The target was a hydrogenase maturation protease from Actinomycetota.

Target sequence: MTRAGFLVLGLGNELFRDEGLGVEAARRIEALGLADVDVVDGGTLGLGLLPEIDDRRGVLVLDAVVAEAAAPGDLVALNAADLIRPHLLLYSAHQIGVQEALAAAQLAGRAPQLVAGIGMAPFSLETGYGLTAAALKRLPAMVEAALEVLASWDVEVPAHA

Starting binder sequence: MEEFEEEFERLMRRVMRIIERFESRGVDDEAADFLIDASFFRMERFPYIMENGDDDEEIDRYIRFLEYYIDILEPALDQ

Backbone model:
């Protein structure tokens, strides 16, 4: 079975309200059935992310992101440097795995040519299943931003996403 | 139990030697530095995983991750 050239990787922990944003956004994109795109729920993979990232043409990371200048619900675009920098602030152990995978792939000459991330600042990270209502209202915007990145990589996406 | 500890130690030593060879070549110093730090993190985490792992499959997956590192990095040294 041939692996897709592009990977959408949803990160996060659904047990802490809006920390599940990346996973839920990835599920929305998976439901679209995009050609040449694999979608992976990275929220439970932890250390297993390297095989998924290695030798892809493009990797798009979706996550909840706490940033100094971002209000809850704001979208945050992350570039390749943001995702592979030493000392990137981590919100969970699975983000260390993404950085490790990208670094190892880079050393091996197997790094994806295209790397980006779309984050959303959470409204709540308290214990609790599922997104806050506020985050849920903003989720379509996060998905649209992710699709715009994929379209910029020449992935065929729906015209009215 | 002793098999997991011996295998982990063997694989970690091999991974560290591979990364050190990349460093000596001066290729992608930032990536190599990060992987060294991540390797120390894993060495510190492994005793915790052994004591608090919920099943053998979690521990085995941890070890197999190191095997994957070796499989993709070691051939690249010959480039």
């Amino acid at each position: 079975m041939t692996r897709a050239g592009f990977l959408v990787l949803g990160l996060g922990n659904e047990l802490f309200r809006d920390e599940g944003l990346g996973v839920e956004a990835a599920r929305r994109i998976e439901a679209l059935g995009l050609a040449d795109v694999d979608v992976v729920d990275g929220g439970t993979l932890g250390l297993g992310l390297l095989p998924e990232i290695d030798d892809r043409r493009g990797v798009l990371v979706l996550d909840a992101v706490v940033a100094e200048a971002a209000a809850p619900g704001d979208l945050v675009a992350l570039n390749a440097a943001d995702l592979i920098r030493p000392h990137l602030l981590l919100y969970s152990a699975h983000q260390i795995g993404v950085q490790e995978a990208l670094a190892a792939a880079q050393l091996a000459g197997r790094a994806p040519q295209l790397v980006a991330g779309i984050g959303m600042a959470p409204f709540s990270l308290e214990t609790g299943y599922g997104l806050t209502a506020a985050a849920l209202k903003r989720l379509p915007a996060m998905v649209e931003a992710a699709l715009e990145v994929l379209a910029s990589w020449d992935v065929e996406v729906p015209a009215h996403a | 139990m002793e098999e997991f500890e011996e295998e982990f130690e063997r694989l970690m030593r091999r991974v560290m030697r591979i990364i050190e060879r990349f460093e000596s070549r001066g290729v992608d110093d930032e990536a190599a530095d990060f992987l060294i730090d991540a390797s120390f993190f894993r060495m510190e985490r492994f005793p915790y995983i052994m004591e608090n792992g919920d099943d053998d499959e979690e521990i085995d997956r941890y070890i197999r991750f190191l095997e994957y590192y070796i499989d993709i990095l070691e051939p690249a040294l010959d480039q």

All structures and binding outcomes reported here were computed rather than measured.

## Mutant 1: Y68P

Tyr68, in binder helix 3, packed against target Leu50 and Pro51 and hydrogen-bonded to Asp54. Y68P was predicted to underperform the template (the best design so far, here the starting binder). No reliable pose emerged. Proline lacks both the ring and the hydroxyl of tyrosine, and probably also distorted the helix.

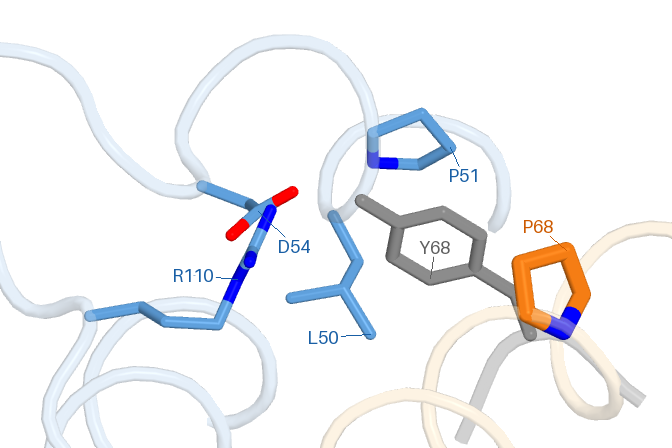
Y68P overlaid on the template's pose near target Leu50, Pro51 and Asp54, with the old side chain gray, the new one orange and target residues blue. Each close-up shows one of several predicted models, with close polar atoms joined by dashes; some don't hold up in repeat predictions, and the text doesn't count them.

## Mutant 2: A31I

Ala31, in binder helix 2, lay against target Ala103 and Leu107. The A31I change was predicted to be neutral for binding. Ile31 touched Ala103 and Gln106, while binder Phe34 reached target Pro86. The larger side chain apparently fitted, but traded one neighbor for another.

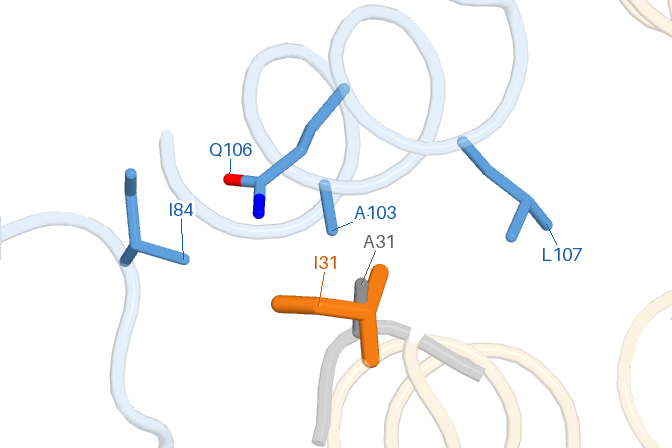
A31I beside target Ala103, Gln106 and Leu107.

## Mutant 3: I72W/A76Y

In binder helix 3, Ile72 contacted target Leu50, Ala108 and Arg110, and Ala76 contacted Ala108. By the prediction, I72W/A76Y likely made the binder looser than the template. The mutant could not be placed with confidence. The aromatic rings may have crowded the surface around Ala108, though neither was tested alone.

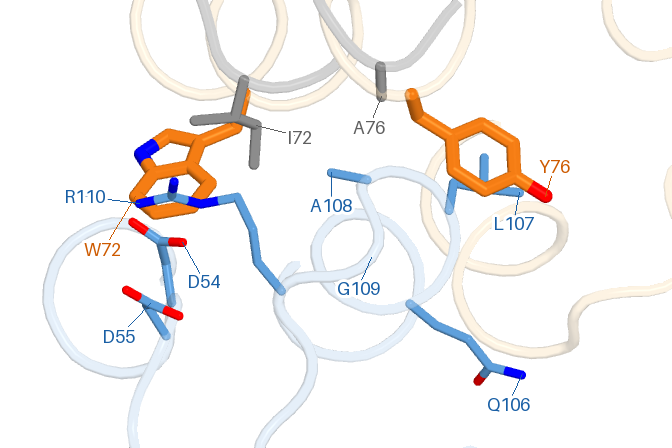
I72W/A76Y overlaid on the template's pose near target Leu107, Ala108 and Arg110.

## Mutant 4: L73I

Leu73, in binder helix 3, met a hydrophobic patch formed by target Ala104, Leu107 and Ala108. L73I ranked below the template in predicted binding, and its pose was uncertain. Isoleucine is the same size but branches nearer the backbone, so this patch probably depended on shape as well as hydrophobicity.

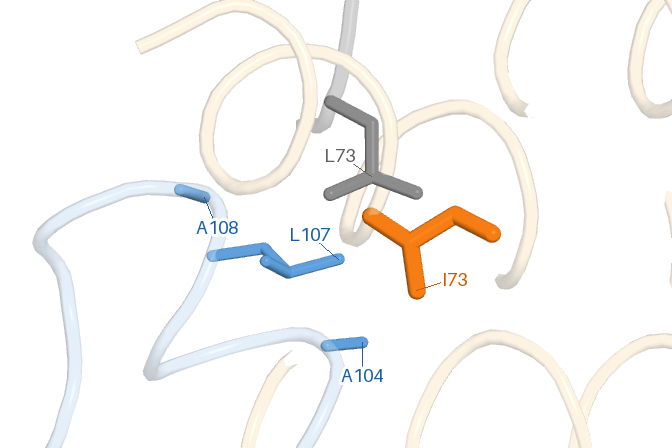
L73I overlaid on the template's pose beside target Ala104, Leu107 and Ala108.

## Mutant 5: D28N/A76E

Binder Asp28, in the loop before helix 2, packed against and hydrogen-bonded to target Gln106; Ala76 touched Ala108. The D28N/A76E change was predicted to hurt binding. No dependable complex was obtained. Glutamate may have suited the nonpolar Ala108 contact poorly, but its effect could not be separated from removing the charge at position 28.

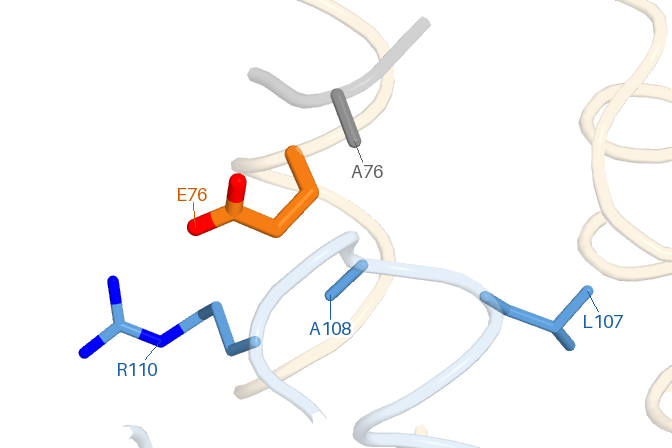
A76E near target Leu107, Ala108 and Arg110.

## Mutant 6: F41L

Phe41, in binder helix 2, rested on target Ile96. F41L was expected to leave the binder neither tighter nor looser than the template. Leu41 made no persistent target contact, binder Arg42 lost target Leu47, and binder Phe34 gained Pro86. The ring at position 41 thus seemed dispensable.

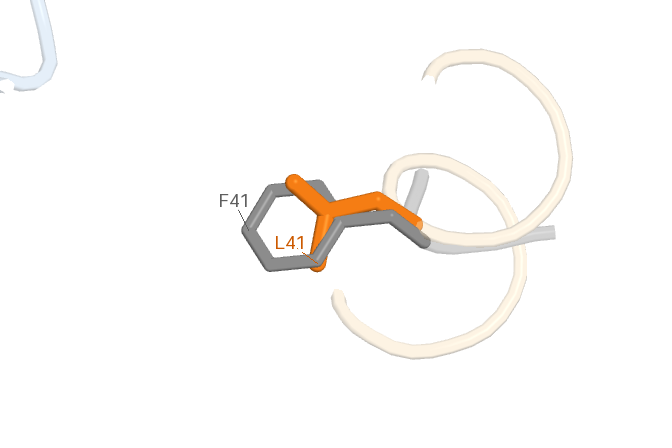
F41L with the old binder overlaid on the new pose and no target residue near enough to draw.

## Mutant 7: F34I

Phe34, in binder helix 2, packed against target Gln99 and Glu100. F34I was predicted to outperform the template and replaced it. Ile34 kept Gln99 and touched Ala103 instead of Glu100, while binder Phe41 lost Ile96 and Arg42 lost Leu47. A compact aliphatic side chain may have seated against this target helix better than a ring, outweighing those losses.

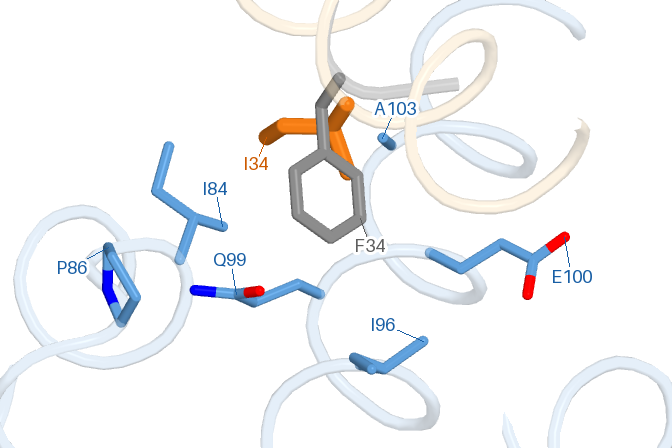
F34I among target Ile84, Gln99, Glu100 and Ala103.

## Mutant 8: A76N

Binder Ala76, near the end of helix 3, contacted target Ala108. The A76N change weakened predicted binding, and the mutant had no well-defined pose. Asparagine is larger, more polar and less favorable in helices than alanine, any of which could have mattered at this small nonpolar contact.

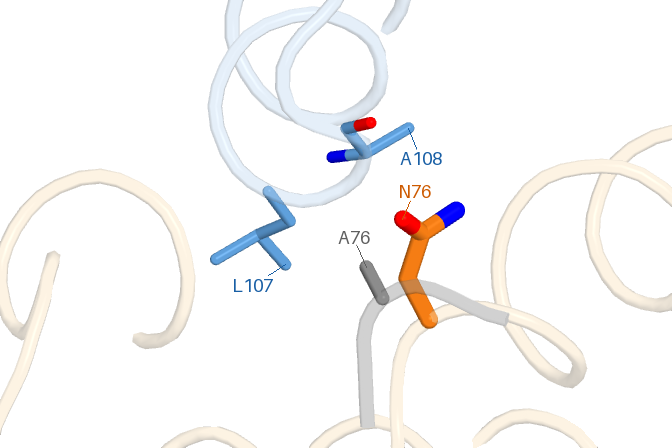
A76N beside target Leu107 and Ala108.

## Mutant 9: A38S

Ala38, in binder helix 2, lay against target Glu100. A38S likely made a tighter binder according to the prediction, and the mutant became the template. Ser38 kept the packing and added a hydrogen bond to Glu100. Binder Ile34 gained target Ile84, and Phe40 and Phe41 gained Leu47, while Leu35 lost Leu107 and Arg42 lost its salt bridge to Glu100. The hydroxyl probably gave the carboxylate a partner with little added bulk.

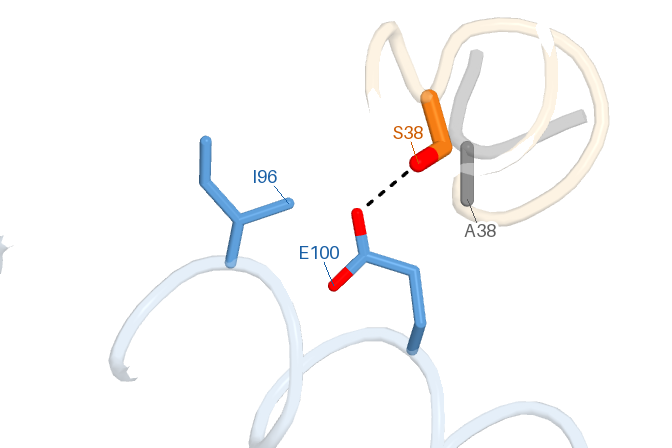
A38S near target Ile96 and Glu100.

## Mutant 10: I34W/A76N

Binder Ile34 contacted target Ile84, Gln99 and Ala103, and Ala76 contacted Ala108. I34W/A76N was predicted to fall far short of the template. Its placement was unresolved. A76N had already been unfavorable alone, and tryptophan may have overfilled the site at position 34, but this pair could not apportion the loss.

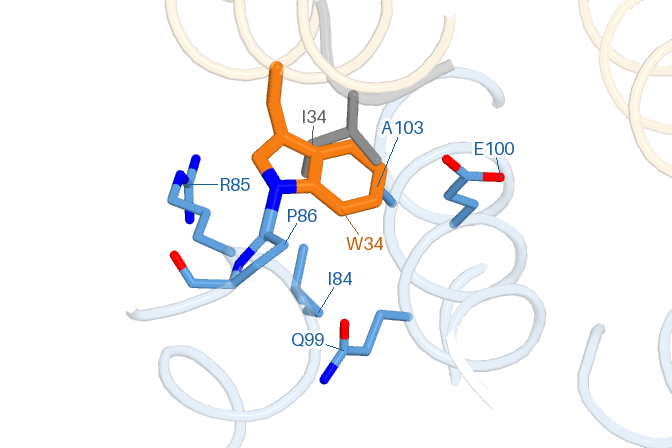
I34W among target Ile84, Pro86, Gln99 and Ala103.

## Mutant 11: I34W

Binder Ile34, set against target Ile84, Gln99 and Ala103, was next mutated alone. The I34W change was predicted to hurt binding severely. Again no trustworthy pose was found. Tryptophan was therefore sufficient for a large loss, consistent with a site that preferred isoleucine to aromatic bulk.

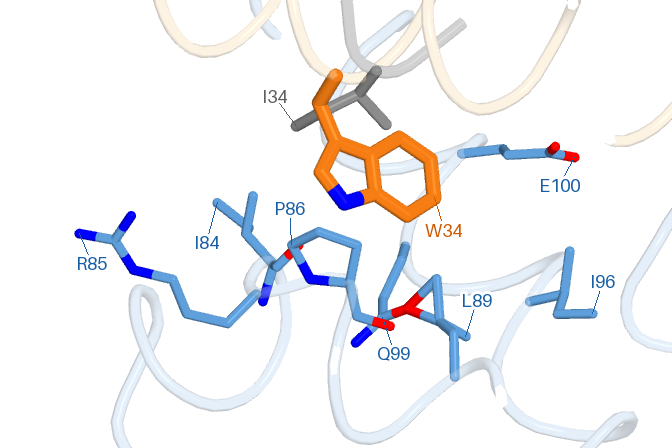
I34W near target Ile84, Pro86, Gln99 and Glu100.

## Mutant 12: A31I/S39M

In binder helix 2, Ala31 touched target Ala103 and Leu107, whereas Ser39 had no lasting target contact. A31I/S39M was expected to make the binder far looser than the template. The modelled complex was unreliable, so contacts offered no explanation. The earlier neutrality of A31I cast suspicion on Met39, although the template had since changed.

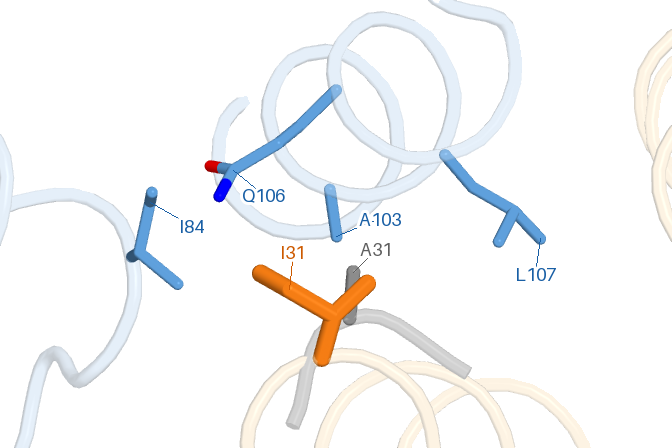
A31I near target Ile84, Ala103, Gln106 and Leu107.

## Mutant 13: E9R/A31I

Glu9, in binder helix 1, did not engage the target, and Ala31 contacted target Ala103 and Leu107. E9R/A31I surpassed the template in predicted binding, and both mutations were carried forward. Arg9 stayed off the interface, and Ile31 kept both alanine contacts. Binder Val27 and Leu35 gained target Leu107, and Arg42 regained Leu47. Binder Asp28 lost its hydrogen bond to Gln106, and Phe40 and Phe65 lost Leu47. Fuller packing around Leu107 may have helped, as may the charge reversal; neither mutation was isolated on this template.

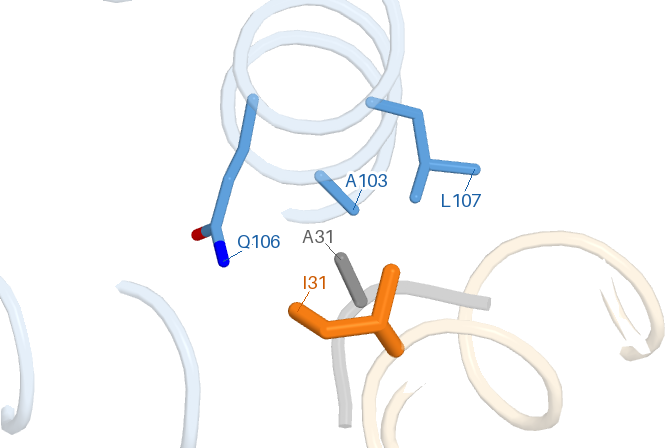
A31I against target Ala103, Gln106 and Leu107.

## Mutant 14: V15I

Val15, in binder helix 1, made no sustained contact with the target. The V15I change had no clear effect on predicted binding and was not kept. Ile15 also stayed clear of the target, although binder Phe65 lost Glu100. A conservative substitution outside the interface presumably had little to alter.

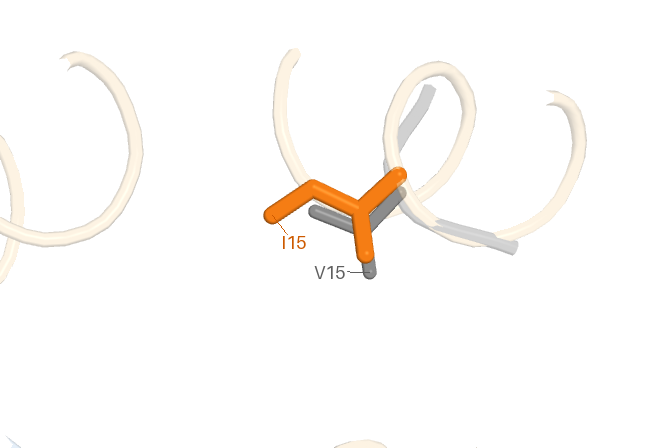
V15I, with no target residue close enough to draw.

## Mutant 15: I34W/F65H

Binder Ile34 touched target Ile84, Gln99 and Ala103; Phe65, in helix 3, touched Gly48, Leu50, Pro51 and Glu100. I34W/F65H likely made a much looser binder than the template, by the prediction. Trp34 lay against Pro86, Gln99 and Glu100. His65 packed against Leu47 and Gly48 and hydrogen-bonded to their backbone. Binder Tyr69 gained Leu50 and Ala104, while Phe41 lost Leu47. The new hydrogen bonds did not rescue the mutant, and since I34W alone had caused a large loss, the effect of His65 remained unknown.

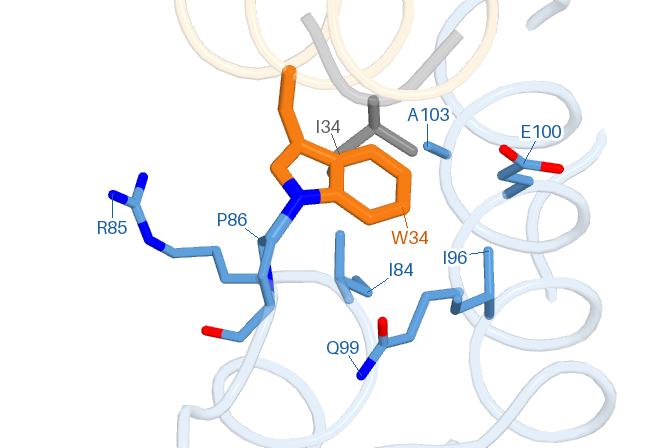
I34W near target Ile84, Pro86, Gln99 and Glu100.

## Mutant 16: I34W

The single mutation was repeated on the current template, where binder Ile34 still met target Ile84, Gln99 and Ala103. I34W was predicted to underperform it by a wide margin. No convincing pose resulted. The apparent size limit at position 34 had thus persisted after E9R/A31I.

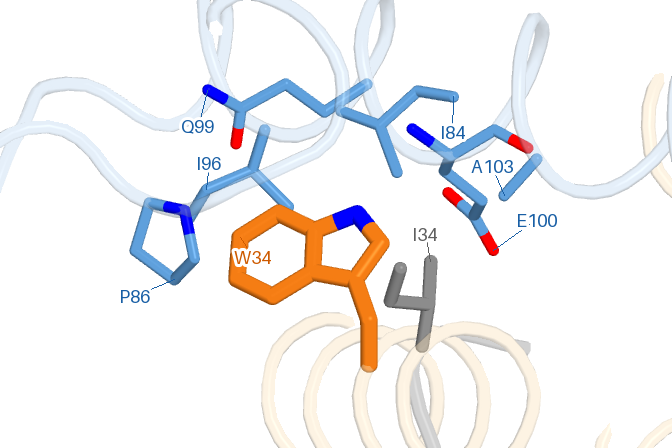
I34W beside target Ile84, Ile96, Gln99 and Ala103.

## Mutant 17: A32L/F41I

In binder helix 2, Ala32 had no stable target contact, and Phe41 touched target Leu47 and Ile96. The A32L/F41I change was predicted to help binding and gave the new template. Leu32 remained off the interface, Ile41 kept only Leu47, and binder Leu35 lost Leu107. These contacts did not explain the gain. Leu32 may have stabilized the binder's fold, or Ile41 may have fitted better, but neither was tested alone.

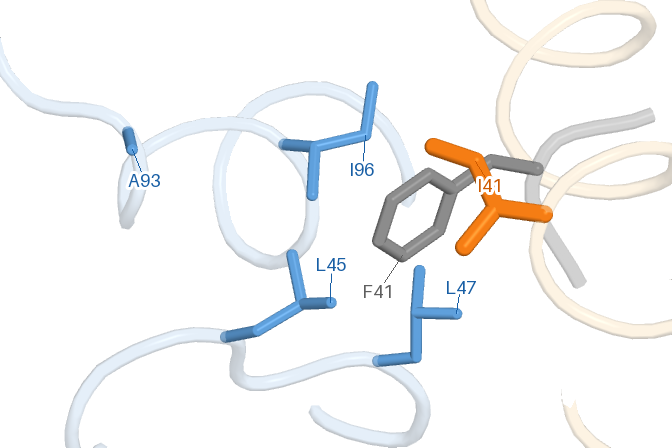
F41I near target Leu45, Leu47 and Ile96.

## Mutant 18: L66A/A76N

In binder helix 3, Leu66 did not consistently touch the target, and Ala76 contacted target Ala108. L66A/A76N was expected to make the binder much looser than the template. Ala66 stayed off the interface, while Asn76 packed against Ala108 and hydrogen-bonded to its backbone. Binder Tyr62 and Phe65 gained Leu47, which Ile41 lost. Binder Leu35 exchanged Glu100 for Leu107, and Ser38 lost its hydrogen bond to Glu100. Shortening Leu66 may have loosened the binder's core and shifted helix 2, adding to the cost seen earlier for A76N.

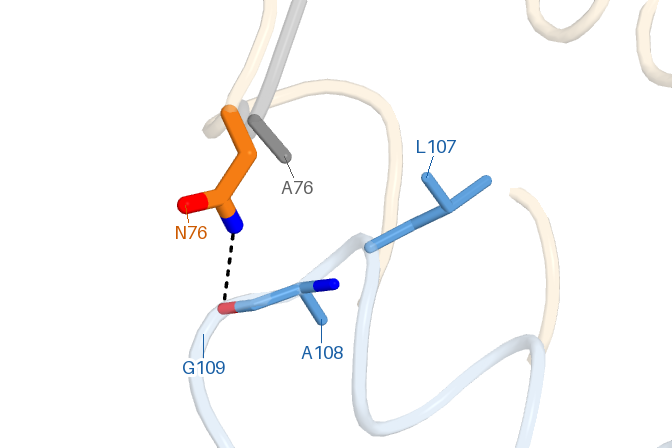
A76N beside target Leu107, Ala108 and Gly109.

## Final design

The best design was mutant 17, which differed from the start by E9R/A31I/A32L/F34I/A38S/F41I. Its predicted binding was far better than that of the starting binder, and its interface was modelled with confidence.

Final binder sequence: MEEFEEEFRRLMRRVMRIIERFESRGVDDEILDILIDSSFIRMERFPYIMENGDDDEEIDRYIRFLEYYIDILEPALDQ

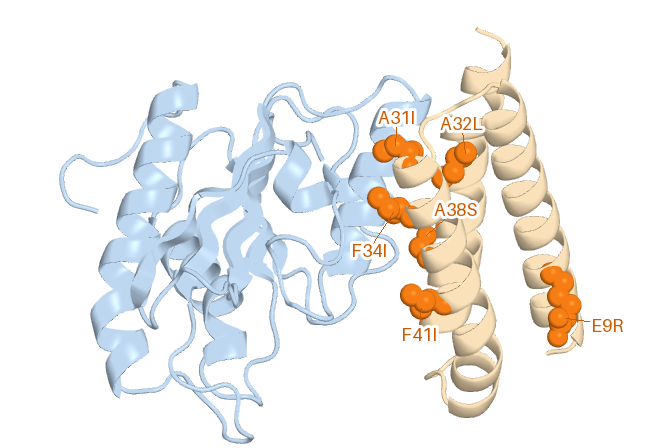
The final complex, with the target pale blue, the binder pale orange and side chains that differ from the start as orange spheres.

## What the predictions favored

The predictions favored a largely hydrophobic face, built from binder helices 2 and 3, against the target helix running from Gln99 to Ala108. Binder Phe22, Val27, Ile31 and Leu73 surrounded target Leu107, while Ile31, Ile34, Leu35 and Leu73 covered Ala103 and Ala104. The clearest preferences were for isoleucine over aromatic residues at position 34, leucine over isoleucine at 73, and alanine at 76, facing target Ala108.

Target Glu100 was best served by a small hydrogen-bond donor, binder Ser38, with Arg42 supplying a salt bridge in the final model. Binder Phe65 and Tyr68 covered target Leu50 and Pro51, Tyr68 also hydrogen-bonded to Asp54, and Ile72 packed against Arg110. Position 41, beside target Leu47, did not need a ring. Arg9, Ile31, Leu32 and Ile41 were retained only as members of pairs, so their individual value remained uncertain.

The predictions argued against tryptophan at binder position 34, proline at 68 and asparagine at 76, and less directly against other large residues at 72 and 76 or mutations at 39 and 66. Added hydrogen bonds alone did not ensure better predicted binding; the one clearly associated with a gain came from a small side chain that preserved its existing packing against Glu100.